Designing an antibody Fv against a bacterial DUF2604 domain-containing protein

The starting design is an antibody Fv, made of heavy (HC) and light (LC) variable domains: VH: QVQLVQSGAEVKKPGSSVKVSCKASGGSFIKLSMSWVRQAPGQGLEWMGRIIPLSGAANYAQKFQGRVTITADKSTSTAYMELSSLRSEDTAVYYCARGSEEIPELRLAFAYWGQGTLVTVSS VL: DIQMTQSPSSVSASVGDRVTITCRASQGISSDLAWYQQTPGKAPKLLIYAASKLHSGVPSRFSGSGSGTDFTLTISSLQPEDFATYYCQQYLSSPRTFGPGTKVDIK

Its target is a bacterial DUF2604 domain-containing protein, possibly just one domain of it: MKQPTETSKKAAGQATGSKNEVTFIIVVNGDPVSVVANLNAPLHTVIGKALAESGNVGQPQENWELKDAAGNVLDASKKIEGLGFAAGTKLFLSLKAGAAG

Predicted structure:
Amino acid sequence: MKQPTETSKKAAGQATGSKNEVTFIIVVNGDPVSVVANLNAPLHTVIGKALAESGNVGQPQENWELKDAAGNVLDASKKIEGLGFAAGTKLFLSLKAGAAG
Amino acid sequence: QVQLVQSGAEVKKPGSSVKVSCKASGGSFIKLSMSWVRQAPGQGLEWMGRIIPLSGAANYAQKFQGRVTITADKSTSTAYMELSSLRSEDTAVYYCARGSEEIPELRLAFAYWGQGTLVTVSS
Amino acid sequence: DIQMTQSPSSVSASVGDRVTITCRASQGISSDLAWYQQTPGKAPKLLIYAASKLHSGVPSRFSGSGSGTDFTLTISSLQPEDFATYYCQQYLSSPRTFGPGTKVDIK
């Protein structure tokens, strides 16, 4: 029985078998969740998966923003592959500063 | 400045339940989860579970699954931990704890702690 | 669950001594580790987060190092207020787990 092969250098658990997938650690509400995402997909796919995995099902994604460890808000429309994250980079998902407007 | 203030000490009989409160002030209540950690006399720290106040979703350590219920009331910025079917080994100080919004990485570590609530279970 | 161990379980030391406490995780946790100080009768206090980053207001005699499975807390010159119990905690995954603690006592 063949074991799936890990090929990525991630800080948390490793995705099995897919060359175009990466596992992120996404901090949601101060708790980490693992999210597997396609490198060719936009970063916002991470937001939806992270909300589901963290128990925030039904939360509108547009109310949330993704930050790096330095606090920079990331452009979630960009492809993951093009953003230059190192393996094991932790990203931080939080509610945007309020304001209907 | 964030403060976490807990309800007072309790003396309980075996088989009963206890509900400890933790009122938060000075920061956003809904943006970060609130964890509960206990410490039996002379022992180490033990994570029990946490609540996400925004959604009401809770997660528990397997040891406590089925006996603990952790909740939050957004209108009063208060988290609660209820432990049922109490036994003498549940005698402990119970703490609430959470991260800080000051910088992203501090969201994960417990930068803020309540003062602790002693729950004594005696037969 | 990720198990955390600490060594030594206790240490007797004098003011001015260098104290080193180690913490080991049962599997890799990258740098997702915090150190807490606890004096009797009080809540734990965060000293170090992300394995090596000093929390605001913590004296610079405290330092943390390590990644993966092996971590160290060092007190470079022990002061009277440092006699306490020290706990490591991993926060890579749920459930969060603490080490059993290292008690630093006056010699």

All structures and binding outcomes here are computed predictions, and none comes from an experiment. Numbering is sequential along each chain. Binder residues are marked HC or LC, and unmarked residues belong to the target.

The Fv sits over the target stretch from V27 to P32. HC S33 hydrogen-bonds to the backbone of N29 and to D31, while HC R50 and LC R96 form salt bridges with D31. HC L108 lies against V27, D31, P32 and K90, and LC D32 pairs with K90. Elsewhere, HC L54 rests on Q59 and W64, and HC K31 meets N29 and L95.

Trial 1. The swaps are HC I30F + HC L32P + HC R107K + LC D32Q. Beforehand, HC I30 grazes N29 and L95, HC L32 rests on N29, HC R107 sits near the like-charged K67, and LC D32 pairs with K90. How does binding compare with the starting design?

Prediction: The variant binds worse, and the start remains the current lead. The Fv adopts a different pose, in which HC F30 and HC P32 have no lasting contact. HC K107 hydrogen-bonds to the A52 backbone and touches G55, while LC Q32 hydrogen-bonds to N56. Losing the salt bridge or constraining CDR-H1 with proline could each contribute.

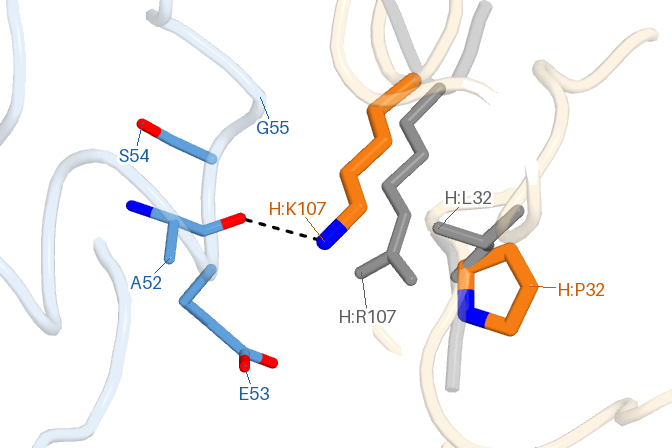
HC R107K and HC L32P with the old binder laid onto the new pose, showing old side chains in gray, new ones in orange and target A52, E53, S54 and G55 in blue. Throughout, dashed lines are the polar contacts of just the one model drawn; some don't hold up in repeat predictions, and the text doesn't count them.

Trial 2. The swaps are HC A57S + HC E105K + LC Y91S + LC R96I. HC A57 brushes G55, HC E105 lies against A69 and F92, LC Y91 grazes P32, and LC R96 bonds to D31 and the G30 backbone. Is it correct to say that this variant outperforms the current lead?

Prediction: No, it underperforms by a wide margin. It cannot be placed reliably on the target, so its contacts are unknown. Removing a positive partner of D31 is a plausible cause, though the other swaps may contribute.

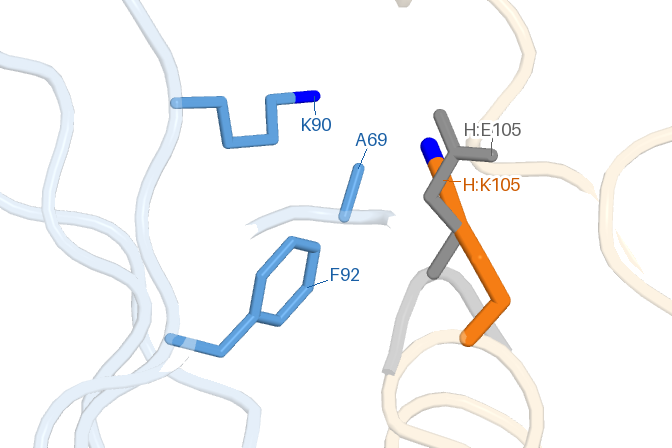
HC E105K with target A69, K90 and F92.

Trial 3. LC S30Q lengthens a CDR-L1 residue that has no lasting target contact. What does it do to the interaction?

Prediction: Nothing notable; the interaction holds, and the swap is not kept. The glutamine skims E6, I25, G88 and K90, probably too lightly to matter.

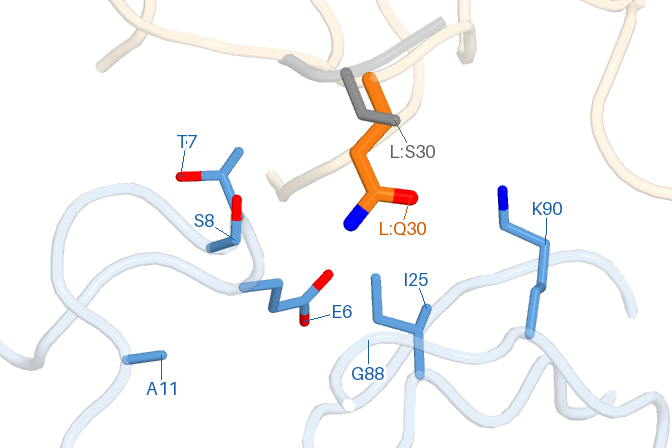
LC S30Q with target residues including E6, I25, G88 and K90.

Trial 4. LC D32G replaces the CDR-L1 aspartate that forms a salt bridge with K90. How does binding compare with the current lead?

Prediction: The variant binds far worse and is dropped. No reliable pose emerges. This lone swap shows that the position matters, probably because glycine offers K90 no opposite charge, although it may also loosen the loop.

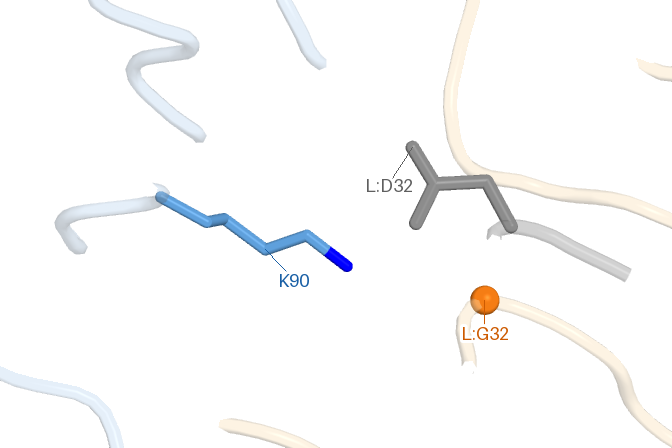
LC D32G with target K90.

Trial 5. HC A57T changes a CDR-H2 alanine that only brushes G55. Does this variant outperform the current lead?

Prediction: No, performance is on par, and the lead stays. The threonine hydrogen-bonds to the G55 backbone. Such a bond may do little more than repay the cost of taking both partners away from water.

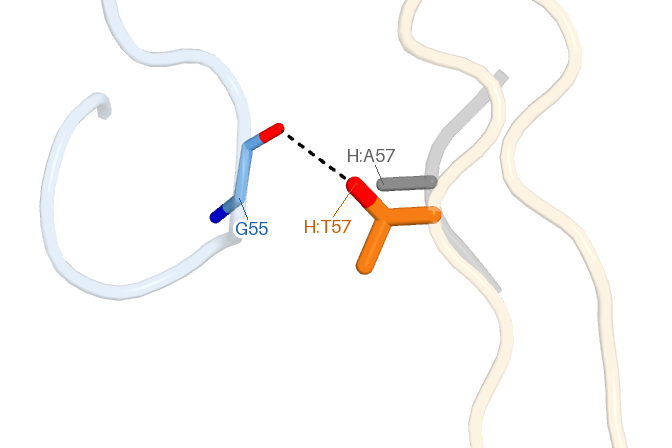
HC A57T with target G55.

Trial 6. HC L32M replaces the CDR-H1 leucine resting on N29. What happens to the interaction?

Prediction: It loosens, and the swap is dropped. Methionine still meets N29, and HC S33 gains close contact with that residue, but HC I52 loses its own. The longer, more flexible side chain may disturb the fit around N29.

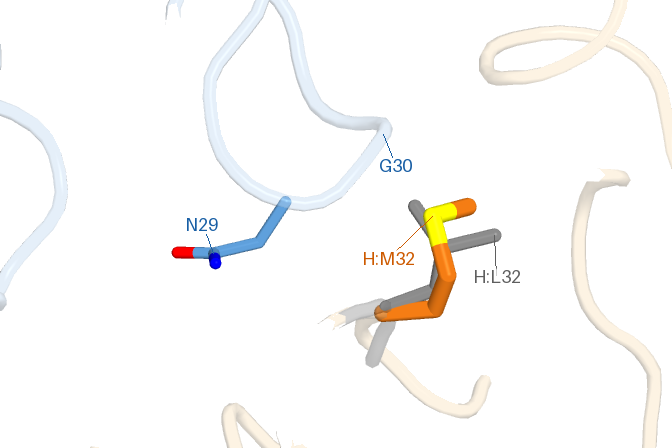
HC L32M with target N29 and G30.

Trial 7. The swaps are HC S33D + HC S55D + HC R107E + LC Y91V. HC S33 hydrogen-bonds to N29 and D31, HC S55 bonds to the G55 backbone, HC R107 sits near K67, and LC Y91 grazes P32. How does the variant compare with the current lead?

Prediction: It binds far worse and is set aside. Its placement is too uncertain to assign contacts. One likely problem is that HC D33 brings negative charge to a site facing the acidic D31, but that swap is not tested alone.

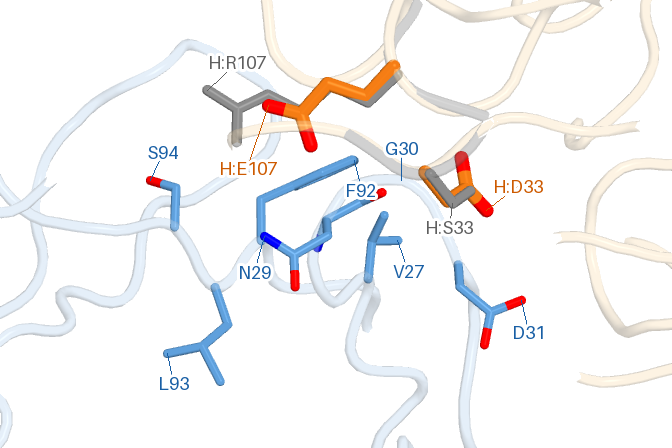
HC S33D and HC R107E with target residues including V27, N29, G30, D31 and F92.

Trial 8. The swaps are HC L32V + HC A57Y + HC P104Q + HC R107Q. HC L32 rests on N29, HC A57 brushes G55, HC P104 lies against A69, G71 and F92, and HC R107 is near K67. Is it correct to say that this variant outperforms the current lead?

Prediction: Yes, it binds better and becomes the current lead, with all four swaps carried forward. HC Y57 settles against G55, and HC Q104 keeps the proline's partners. HC V32 lightly touches N29 and G30, while HC Q107 skims V27, G30 and F92. Relief of repulsion with K67 and the tyrosine's broader surface may both help, but no single swap can take the credit.

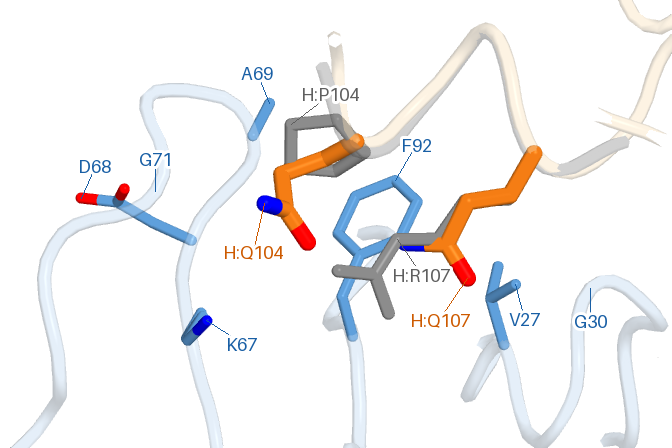
HC P104Q and HC R107Q with target residues including V27, K67, A69, G71 and F92.

Trial 9. The swaps are HC L54Y + HC L108Y + LC Y91R + LC R96L. HC L54 rests on Q59, W64 and L95, and HC L108 on V27, D31, P32 and K90. LC Y91 grazes P32, and LC R96 bonds to G30 and D31. What do the swaps do to the interaction?

Prediction: They loosen it greatly and are dropped. HC Y54 keeps its neighbors and adds a hydrogen bond to Q59. HC Y108 meets V27, G30, K90 and F92, hydrogen-bonding to K90. However, LC L96 only brushes D31, and LC R91 merely skims G30, D31 and P32. The lost salt bridge and backbone bond may outweigh the additions.

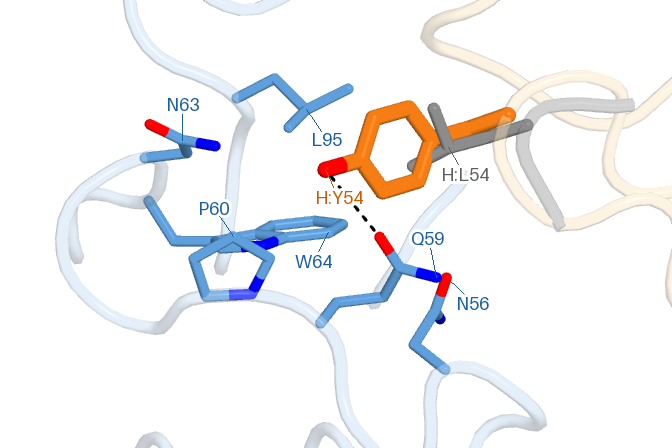
HC L54Y with target residues including Q59, W64 and L95.

Trial 10. HC S55T alters a CDR-H2 serine that, in the current lead, only grazes G55 and N56. How does binding compare after the swap?

Prediction: The variant binds better and becomes the current lead. The threonine hydrogen-bonds to the G55 backbone and nestles against N56, while HC I52 gains contact with G55. Its extra methyl group probably fills space and helps orient the hydroxyl.

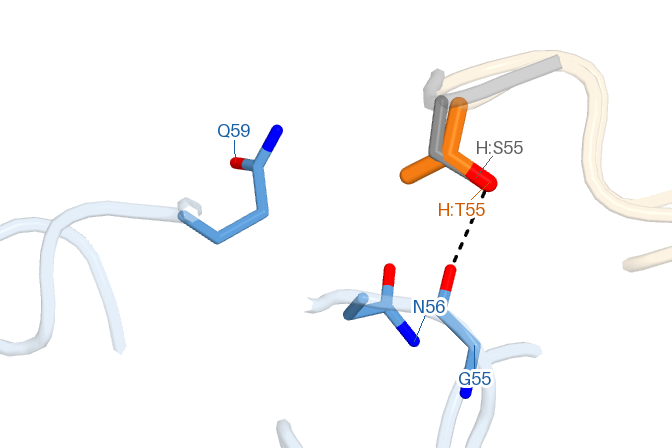
HC S55T with target G55, N56 and Q59.

Trial 11. The swaps are HC E105G + HC L108V + LC D32N + LC L92Y. HC E105 now brushes F92, HC L108 spans V27, D31, P32 and K90, LC D32 pairs with K90, and LC L92 grazes P32. Does this variant outperform the current lead?

Prediction: No, it underperforms badly, and the lead stays. HC V108 reaches only V27, and LC N32 offers K90 a hydrogen bond in place of a salt bridge. HC G105 and LC Y92 keep the same faint contacts. The shorter hydrophobic side chain and the lost charge pair are the likeliest causes.

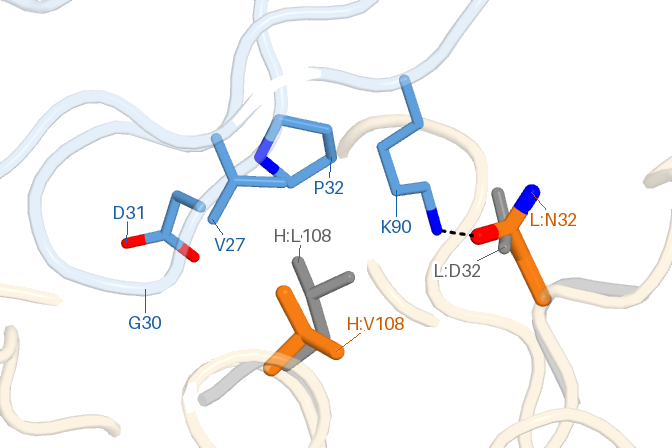
HC L108V and LC D32N with target V27, G30, D31, P32 and K90.

Trial 12. HC N59H changes a CDR-H2 residue with no persistent target contact. What does it do to the interaction?

Prediction: The interaction holds much as before, and the swap is not kept. The histidine just reaches S54, apparently too marginal a contact to help.

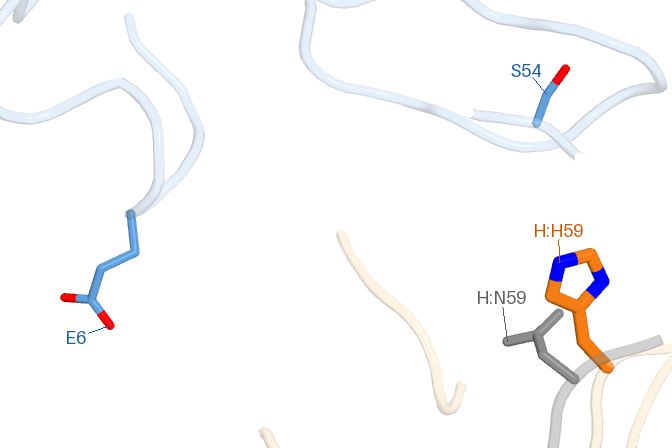
HC N59H with target E6 and S54.

Trial 13. HC I103G removes a CDR-H3 side chain with no persistent target contact. How does the variant compare with the current lead?

Prediction: It binds better and becomes the current lead. Glycine makes no lasting contact either, so contacts at this position do not explain the gain. It may let the loop adopt a more favorable shape.

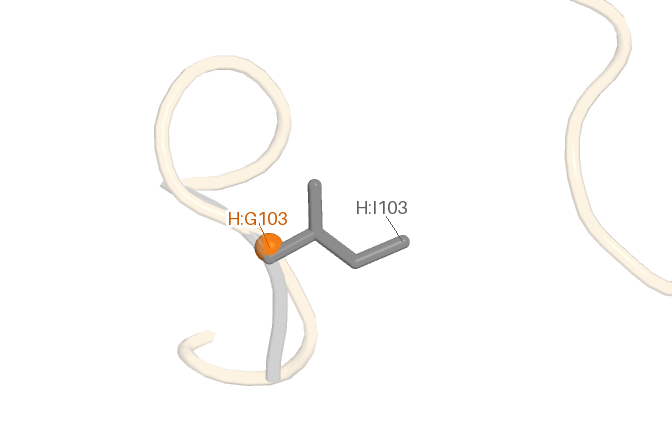
HC I103G, with no target residue close enough to be drawn.

Trial 14. LC S30Q is now made on the current lead, where the serine again has no lasting target contact. Is it correct to say that the variant outperforms that lead?

Prediction: No, performance is on par, and the swap is not kept. The glutamine skims I25 and G88, while HC L108 loses its close contact with P32. As in trial 3, the position seems peripheral.

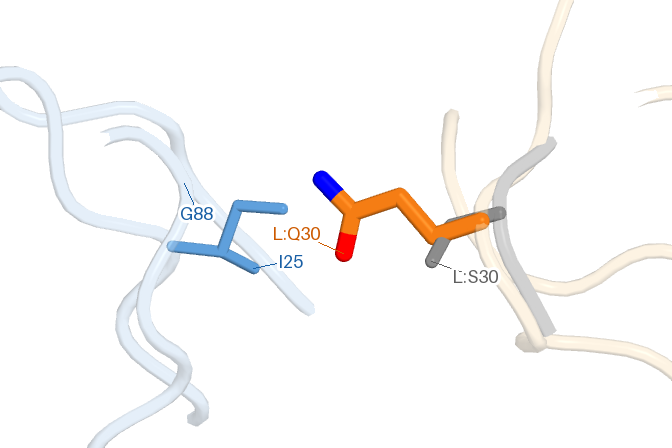
LC S30Q with target I25 and G88.

Trial 15. The swaps are HC V32I + HC I52L + LC Y91R + LC R96Y. HC V32 grazes N29 and G30, HC I52 lies against N29 and G55, LC Y91 brushes P32 and K90, and LC R96 bonds to G30 and D31. What happens to the interaction?

Prediction: It holds at about the same strength, and the lead stays. LC R91 takes over the G30 backbone bond and D31 salt bridge, while LC Y96 rests on D31 and P32. This handover, absent in trial 9, probably compensates for losing LC R96. HC I32 keeps the same light contacts, and HC L52 retains N29 but not G55. Other changes may cancel out: gains include hydrogen bonds from HC K31 to N29 and HC Q107 to G30, while losses include an HC S33 bond to N29 and a salt bridge between HC E105 and K90.

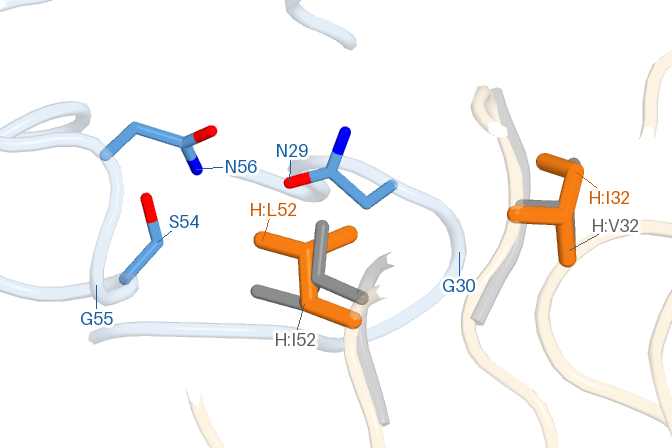
HC I52L and HC V32I with target N29, G30, S54, G55 and N56.

The best design overall comes from trial 13 and carries HC L32V + HC S55T + HC A57Y + HC I103G + HC P104Q + HC R107Q. It has a confidently modelled interface and is predicted to bind far better than the start.

Its sequence is: VH: QVQLVQSGAEVKKPGSSVKVSCKASGGSFIKVSMSWVRQAPGQGLEWMGRIIPLTGYANYAQKFQGRVTITADKSTSTAYMELSSLRSEDTAVYYCARGSEEGQELQLAFAYWGQGTLVTVSS VL: DIQMTQSPSSVSASVGDRVTITCRASQGISSDLAWYQQTPGKAPKLLIYAASKLHSGVPSRFSGSGSGTDFTLTISSLQPEDFATYYCQQYLSSPRTFGPGTKVDIK

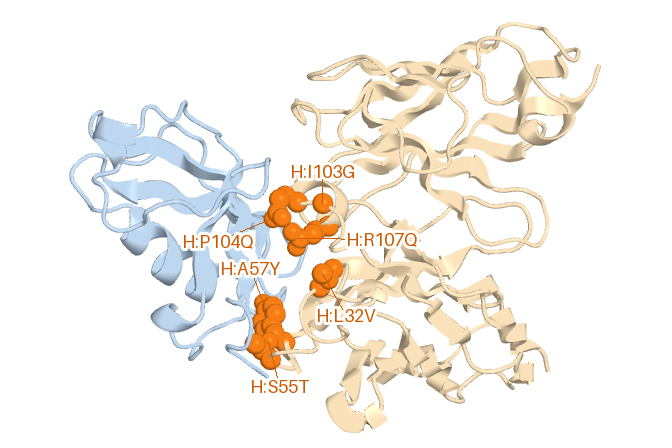
The whole final complex, with the target in pale blue, the binder in pale orange and side chains that differ from the start as orange spheres.

Against this target, the predictions favor complementary charges at D31 and K90. D31 takes a small, neutral hydrogen-bonding residue at HC 33, arginine at HC 50, and a light-chain arginine that also reaches the G30 backbone. That arginine sits at LC 96, although LC 91 can serve with suitable neighbors. K90 takes aspartate at LC 32, joined in the best design by HC E105. Leucine at HC 108 spans both sites.

Around this core, the predictions favor threonine at HC 55 against G55 and N56, and glycine at HC 103. Hydrophobic HC I52 covers N29 and G55, and HC L54 covers Q59, W64 and L95. Valine at HC 32, tyrosine at HC 57 and glutamines at HC 104 and HC 107 are supported only as a group.

The predictions disfavor removing the LC 32 charge or placing methionine at HC 32. Combined swaps also suggest avoiding an acid at HC 33, a shorter or bulkier residue at HC 108, and any change that leaves D31 without a light-chain salt bridge. An extra hydrogen bond or a glancing contact at the rim is not, by itself, expected to strengthen binding.